# Reading a minibinder interface on a Runella HEAT repeat protein

A cysteine sits among leucines, isoleucines and alanines on a largely helical face of the target, a HEAT repeat domain-containing protein from Runella. Glutamates and a tyrosine border this nonpolar patch. The binder is an 85-residue helical miniprotein.

Target sequence, possibly one domain of the protein: MMNVALQLKEIAKINRPLAPDIKLIIPCRKHQYTDSLIELINEARFQKNDLLLECSLIASETDGLNNKYTDLFCKLLEENWHSSQEDIAEYLEELKDINSIDTLFSVALLDESKYDDEPIPLAKKCIWALGAINDKKSLKKLQMLATSRNPLLKEAAVAELKKLNNSFE

Starting binder: MREEEIEELFEKLDEIVEELAKKRGEEGKAEEIKEKFRTALDNILNKENRKEHVFELFDLFGGDLELFREMLKTIIAIREVRERR

The predicted pose of the binder on its target:
Amino acid sequence: MMNVALQLKEIAKINRPLAPDIKLIIPCRKHQYTDSLIELINEARFQKNDLLLECSLIASETDGLNNKYTDLFCKLLEENWHSSQEDIAEYLEELKDINSIDTLFSVALLDESKYDDEPIPLAKKCIWALGAINDKKSLKKLQMLATSRNPLLKEAAVAELKKLNNSFE
Amino acid sequence: MREEEIEELFEKLDEIVEELAKKRGEEGKAEEIKEKFRTALDNILNKENRKEHVFELFDLFGGDLELFREMLKTIIAIREVRERR
Repeated sequence: MMNVALQLKEIAKINRPLAPDIKLIIPCRKHQYTDSLIELINEARFQKNDLLLECSLIASETDGLNNKYTDLFCKLLEENWHSSQEDIAEYLEELKDINSIDTLFSVALLDESKYDDEPIPLAKKCIWALGAINDKKSLKKLQMLATSRNPLLKEAAVAELKKLNNSFE
Repeated sequence: MREEEIEELFEKLDEIVEELAKKRGEEGKAEEIKEKFRTALDNILNKENRKEHVFELFDLFGGDLELFREMLKTIIAIREVRERR
């Protein structure tokens, strides 16, 4: 444990990341502050404060994510005032909560491109999360996406279904 | 107006640091800690190191989540005032 003066000295270093010892210091996720961190995320939502949201999400990941976050993350995934949608889709992939299936599906569909060759990084992450959930409902949603008129969305959904079929159920 | 807003935020920052120093048994170092926080503000939460800085702040406050929340909000408010042009 470093005292405050030593930790601030490390933070003040302009040209070096502080990361080398962080992985060694976080031995387990304790889930101690879920309710208070949900409150902080909601403060960011009410203010539409993108930086506060990003920092609050990092703190939540540091404390340890769990399924109490699912409803809030689904709401955030559908909101356009912030820039954390891809990170949240990754969190939902980790959580594997069946309660996020409908939102993940809807968000993947909303990315109907006006240009056939535009990247769809958020939709791809939603597709990966649907695959990670690997529930009867999520697989049906992937099958529906595999029939999309958007060729990038179709290709991503087909690839995810193929990956799941090869995983030795 | 902008200068008054920043001064109020720095006063709040100083209060948070005094409470942190008290909780860690470092009251005699409070002025040094205030100076180090004020120096760190130029680089804290920069995009390149934001995740690491948030983790360091979270750890620094040792499970006092309320004080962590106050510090985080104060730092962000200072950045937002400075970035208005």

Every structure and binding verdict here is a computed prediction, and none comes from experiment. Each mutation is made in the binder and compared with the parent, meaning the best design up to that point.

## 1. K51N

Q: How does K51N, in binder helix 3, compare with the starting design?

A: It ranks far worse. The binder's Lys51 lies against the target's Ile58 and forms a salt bridge with its Glu61. Asparagine is shorter and neutral, so it probably supplies neither the reach nor the charge. The mutant cannot be placed reliably on the target.

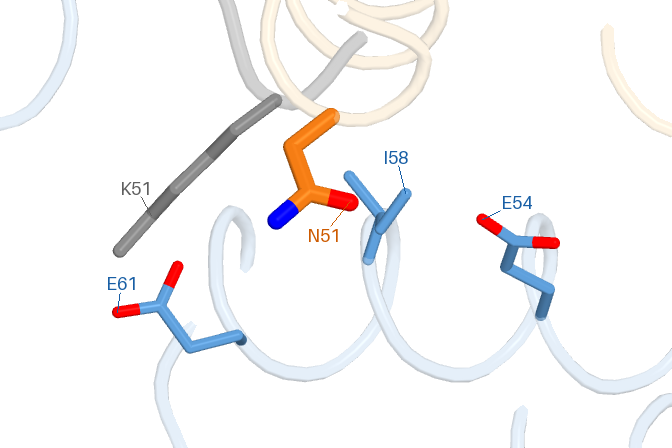
K51N near the target's Glu54, Ile58 and Glu61, with the old side chain gray, the new one orange and target residues blue. The close-ups each come from a single predicted structure, whose polar contacts are dashed; the text follows the consensus of the predictions, so the two can differ.

## 2. I44F

Q: What does I44F do in the loop before binder helix 3?

A: The mutant is far inferior by the score. In the parent, Ile44 touches the target's Ile11. Phenylalanine is also nonpolar, but its larger, flat ring may not fit the same space. With no dependable model of the complex, that remains an inference.

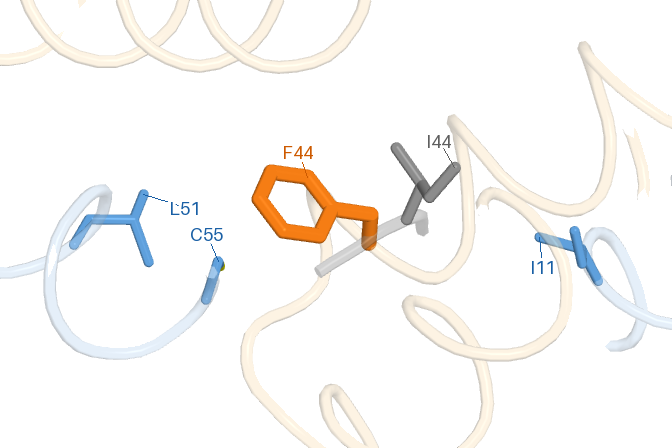
I44F with the target's Ile11, Leu51 and Cys55.

## 3. R50H

Q: How does R50H, in binder helix 3, fare?

A: It ranks far worse. The binder's Arg50 stretches along the target's Leu51, Glu54 and Cys55, and pairs its charge with Glu54. Histidine is shorter and mostly uncharged at neutral pH, so it likely gives up both packing and salt bridge. Its binding mode is left uncertain.

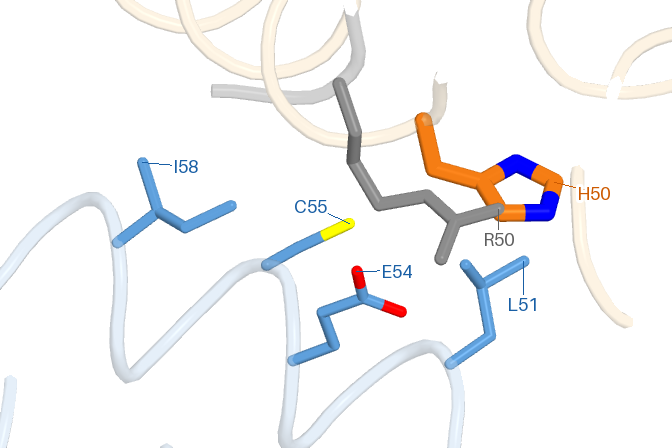
R50H with the target's Leu51, Glu54, Cys55 and Ile58.

## 4. E80D

Q: What follows from E80D, near the end of binder helix 4?

A: A much worse ranking follows. The binder's Glu80 forms a hydrogen bond with Asn49 in a target loop. Aspartate keeps the charge but is one carbon shorter, and it is less favorable in a helix. Either difference could matter, and no trustworthy complex emerges to separate them.

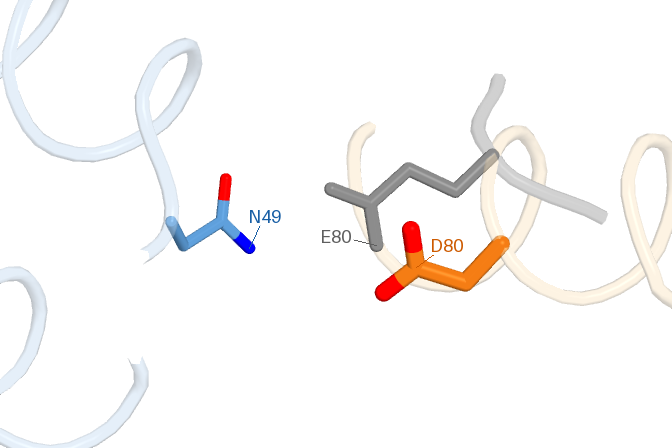
E80D beside the target's Asn49.

## 5. F58I

Q: Where does F58I, in binder helix 3, rank?

A: By the score it is far inferior, and its position on the target is unresolved. The ring of the binder's Phe58 spans the target's Tyr33, Ala59, Thr62 and Asp63. Isoleucine retains the nonpolar character but probably cannot cover so broad a surface.

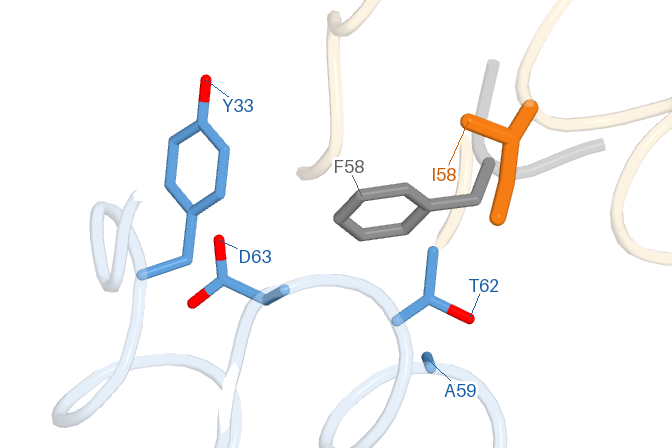
F58I with the target's Tyr33, Ala59, Thr62 and Asp63.

## 6. I76Q

Q: What is the effect of I76Q in binder helix 4?

A: The mutant ranks far worse. The binder's Ile76 nestles against the target's Leu51, Leu52 and Cys55. Glutamine would bring a polar amide into this greasy patch, where it may shed water without finding good hydrogen-bond partners. The prediction offers no secure arrangement of the two chains.

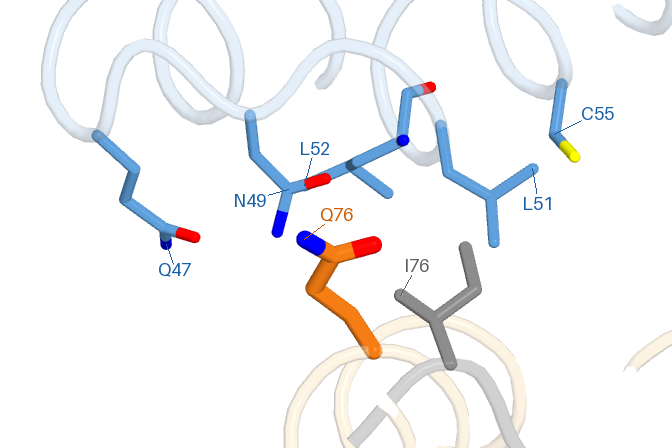
I76Q with the target's Gln47, Asn49, Leu51, Leu52 and Cys55.

## 7. E80F

Q: How does E80F compare with the parent?

A: It is far inferior by the score, with no reliable bound structure. A phenyl ring cannot reproduce the hydrogen bond from the binder's Glu80 to the target's Asn49. Added nonpolar surface seems a poor substitute beside this polar loop residue.

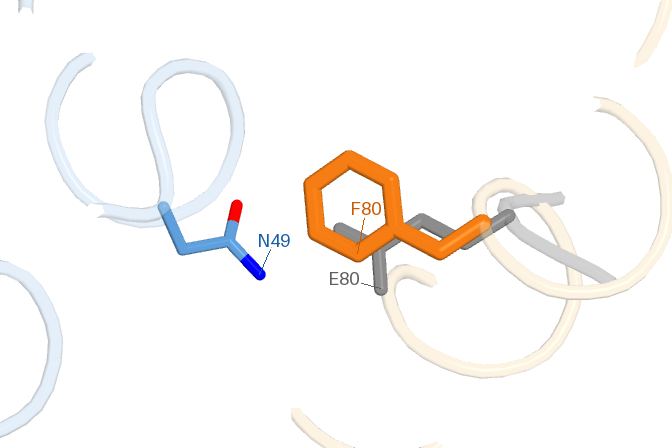
E80F beside the target's Asn49.

## 8. E80R

Q: What happens with E80R at the same position?

A: This mutant also ranks far worse and cannot be positioned with confidence. Arginine reverses the charge and donates hydrogen bonds, whereas glutamate accepts them. Taken with aspartate and phenylalanine, it suggests that binder position 80 needs an acceptor of suitable length to meet the target's Asn49.

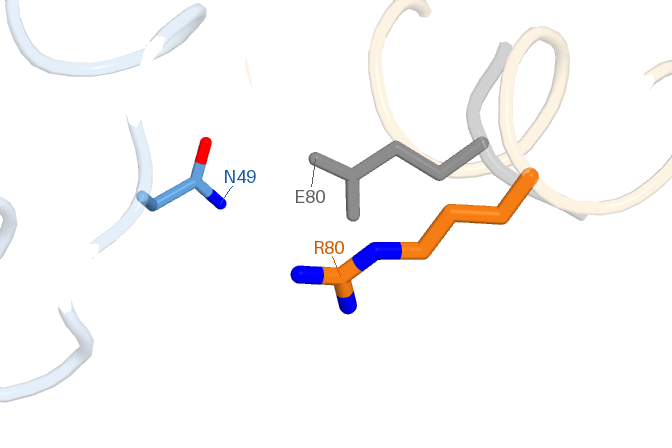
E80R beside the target's Asn49.

## 9. L45W

Q: How does L45W fare in the loop before binder helix 3?

A: By the score, the mutant is far inferior. The binder's Leu45 rests against the target's Cys55, as do binder residues Arg50, Val54, Leu72 and Ile76. Tryptophan may be too bulky for such crowded surroundings, though the model is too uncertain to establish a clash.

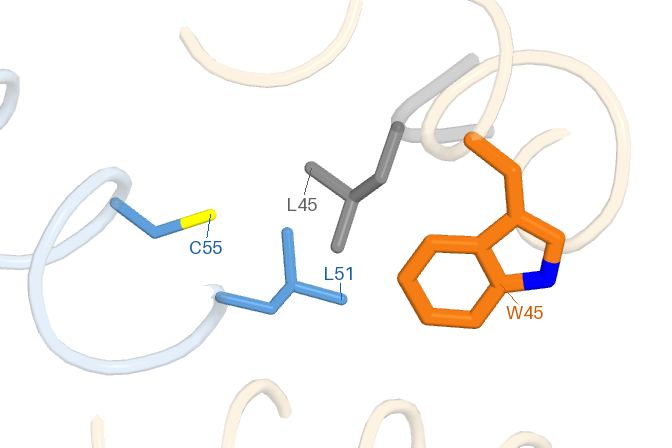
L45W with the target's Leu51 and Cys55.

## 10. A40L

Q: What does A40L do in binder helix 2?

A: It ranks far worse. Neither alanine nor leucine here touches the target consistently, yet the binder shifts. Its Leu45 leaves the target's Cys55 and its Val54 leaves the target's Ala59, while its Arg79 gains contact with the target's Leu51. The larger side chain may disturb the binder's own packing and so affect the interface indirectly.

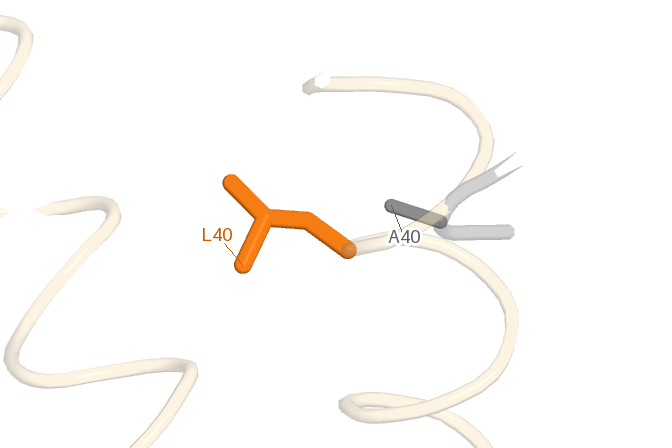
A40L, with no target residue close enough to be drawn.

## 11. R69Y

Q: Where does R69Y, in binder helix 4, stand?

A: It is far inferior by the score. The binder's Arg69 forms a hydrogen bond with the target's Ser36, lies against Leu40, and makes salt bridges with Glu39 and Glu43. Tyrosine offers a hydroxyl and a ring but no positive charge, which likely suits this acidic edge poorly. No convincing complex results.

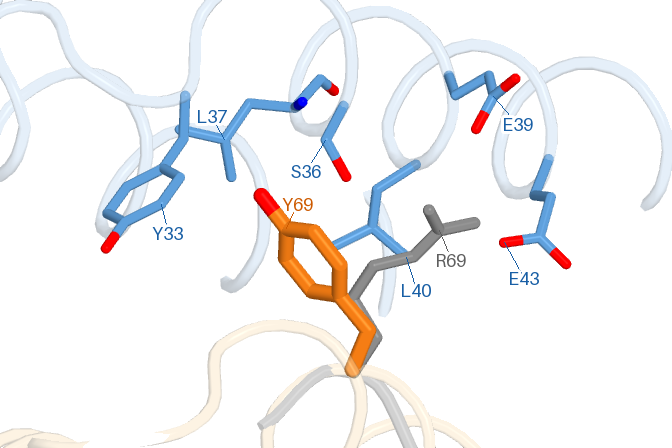
R69Y with the target's Ser36, Glu39, Leu40 and Glu43.

## 12. K51R

Q: How does K51R, in binder helix 3, compare with the parent?

A: It ranks better and becomes the new parent. Like lysine, the binder's Arg51 lies along the target's Ile58 and pairs with its Glu61, preserving the length and charge that asparagine lacks. Its broad guanidinium group may give a more favorable pairing geometry.

The binder also moves. Its Arg79 reaches the target's Leu51, its Phe55 leaves the target's Ile22, and its Gly63 loses a backbone hydrogen bond to the target's Tyr33. The contacts alone do not settle the source of the gain.

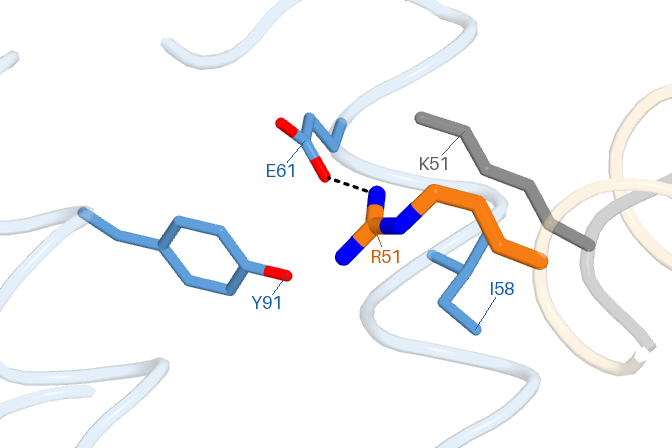
K51R with the target's Ile58, Glu61 and Tyr91.

## 13. G62S

Q: What does G62S do in the loop between binder helices 3 and 4?

A: The mutant is superior by the score, so the parent now carries K51R/G62S. Before the mutation, the backbone of the binder's Gly62 forms a hydrogen bond with the target's Tyr33. Ser62 lacks that bond and only grazes the target's Arg16.

As the binder shifts, its Arg24 and Glu26 meet the target's Asn15, and its Lys29 forms a hydrogen bond with the backbone of the target's Ile14. Serine is less flexible than glycine, so the benefit may come from a reshaped loop.

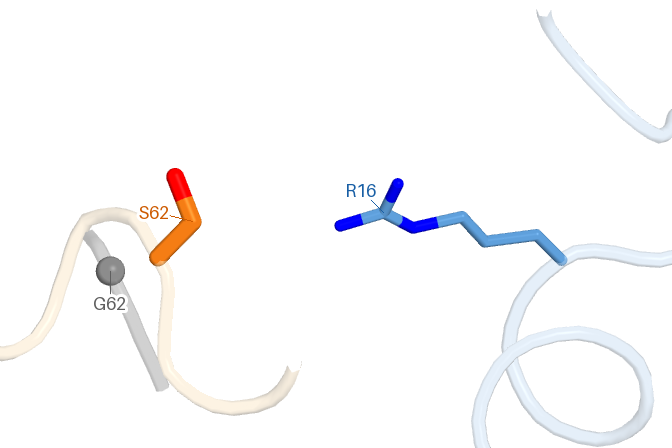
G62S near the target's Arg16.

## 14. E26Q

Q: What is the effect of E26Q in binder helix 2?

A: It ranks about level with the parent and is not kept. The binder's Glu26 touches the target's Asn15, whereas neutral Gln26 has no consistent partner. The binder shifts, also losing the contacts of its Arg24 with the target's Asn15 and its Lys29 with the target's Ile14. These peripheral contacts therefore seem to contribute little.

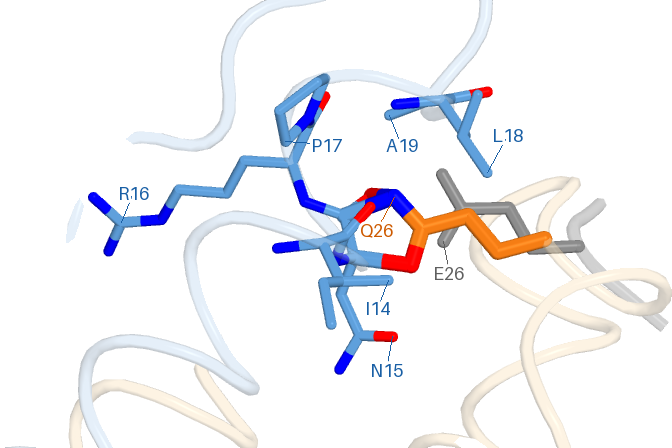
E26Q near the target's Ile14, Asn15 and Arg16.

## 15. I76Y

Q: How does I76Y fare in binder helix 4?

A: It ranks far worse, and the bound arrangement is unclear. Tyrosine puts a large ring and a hydroxyl where the binder's Ile76 meets the target's Leu51, Leu52 and Cys55. Like glutamine, it departs from isoleucine in both shape and polarity, suggesting that this spot prefers a compact hydrocarbon side chain.

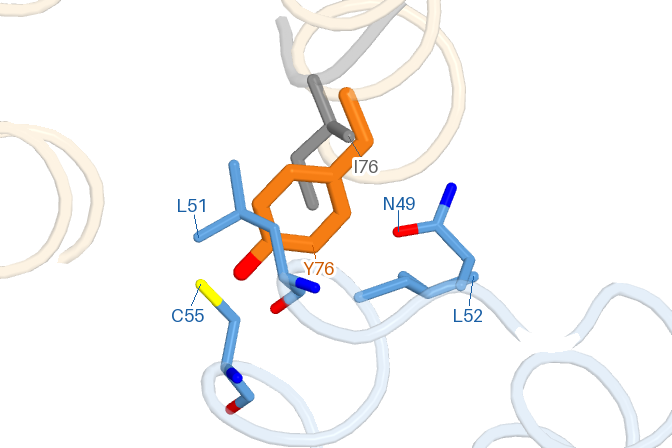
I76Y with the target's Asn49, Leu51, Leu52 and Cys55.

## 16. L65F

Q: Where does L65F, in binder helix 4, rank?

A: It is superior by the score, making K51R/G62S/L65F the parent. The binder's Phe65 touches the same target residues as leucine: Tyr33, Ser36 and Leu37. Its broader ring may cover them more fully and suit the aromatic Tyr33.

The binder shifts, and its Arg24, Glu26 and Lys29 lose their contacts with the target's Asn15 and Ile14. A gain despite those losses again suggests that they are dispensable.

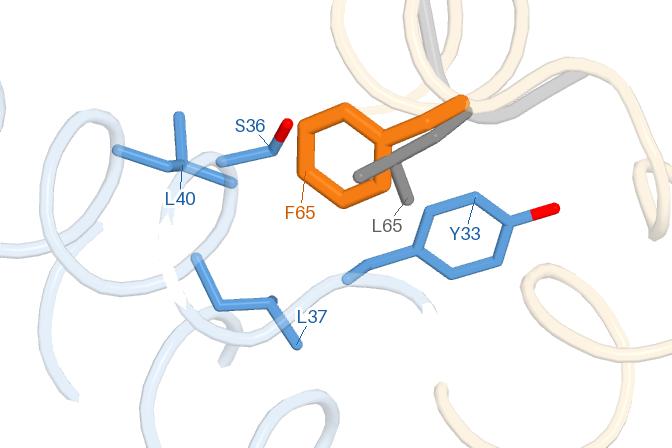
L65F with the target's Tyr33, Ser36, Leu37 and Leu40.

## 17. E56I

Q: What follows from E56I in binder helix 3?

A: The ranking is essentially unchanged, and the parent stays. The binder's Glu56 touches the target's Ile11, but Ile56 makes no lasting contact with the target. The glutamate's contact appears to matter little, and a nonpolar replacement brings no evident benefit.

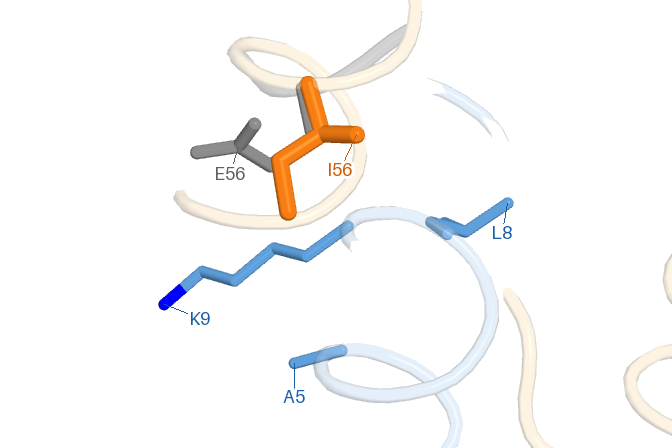
E56I near the target's Ala5, Leu8 and Lys9.

## 18. I76T

Q: How does I76T, in binder helix 4, compare with the parent?

A: By the score it is far inferior. The binder's Thr76 still touches the target's Leu51 and Leu52 but loses Cys55. The binder shifts, parting its Leu45 from the target's Cys55 and its Val54 from the target's Ala59. Threonine branches like isoleucine but is smaller and polar. With glutamine and tyrosine, it points to a need for both close fit and nonpolar character.

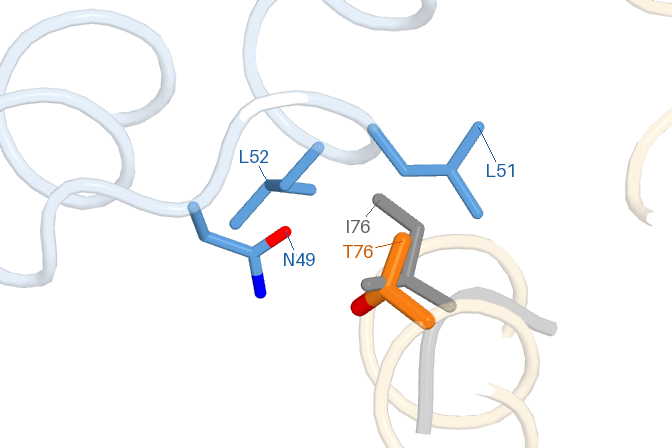
I76T with the target's Asn49, Leu51 and Leu52.

## What this target wants from a binder

The best design overall is K51R/G62S/L65F. It ranks far better than the start, and its interface is predicted with confidence.

Final binder: MREEEIEELFEKLDEIVEELAKKRGEEGKAEEIKEKFRTALDNILNKENRREHVFELFDLFSGDFELFREMLKTIIAIREVRERR

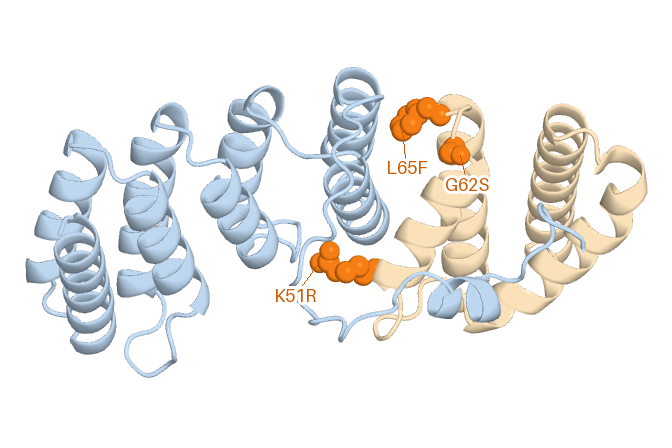
The final complex, with the target pale blue, the binder pale orange and the side chains that differ from the start as orange spheres.

The predictions favor a closely fitted nonpolar center. Binder residues Leu45, Val54, Leu72 and Ile76 gather around the target's Cys55, and the binder's Phe68 meets the target's Ala59. Among these, only positions 45 and 76 are tested, and both favor their original aliphatic side chains. Near the target's Tyr33, phenylalanine is preferred at binder positions 58 and 65.

Around that center, the models favor long, positive side chains facing the target's glutamates: binder Arg50 for Glu54, Arg51 for Glu61, and Arg69 for Glu43, which the binder's untested Lys73 also meets. Glutamate is favored at binder position 80, opposite the target's Asn49, and serine is preferred to glycine at binder position 62. Positions 26 and 56 tolerate the replacements tried.

The predictions argue against neutral replacements at binder positions 50, 51 and 69, polar groups at 76, and a shorter, aromatic or positive residue at 80. They also disfavor losing the ring at 58 and adding bulk at 44, 45 or 40, even though position 40 has no lasting contact with the target.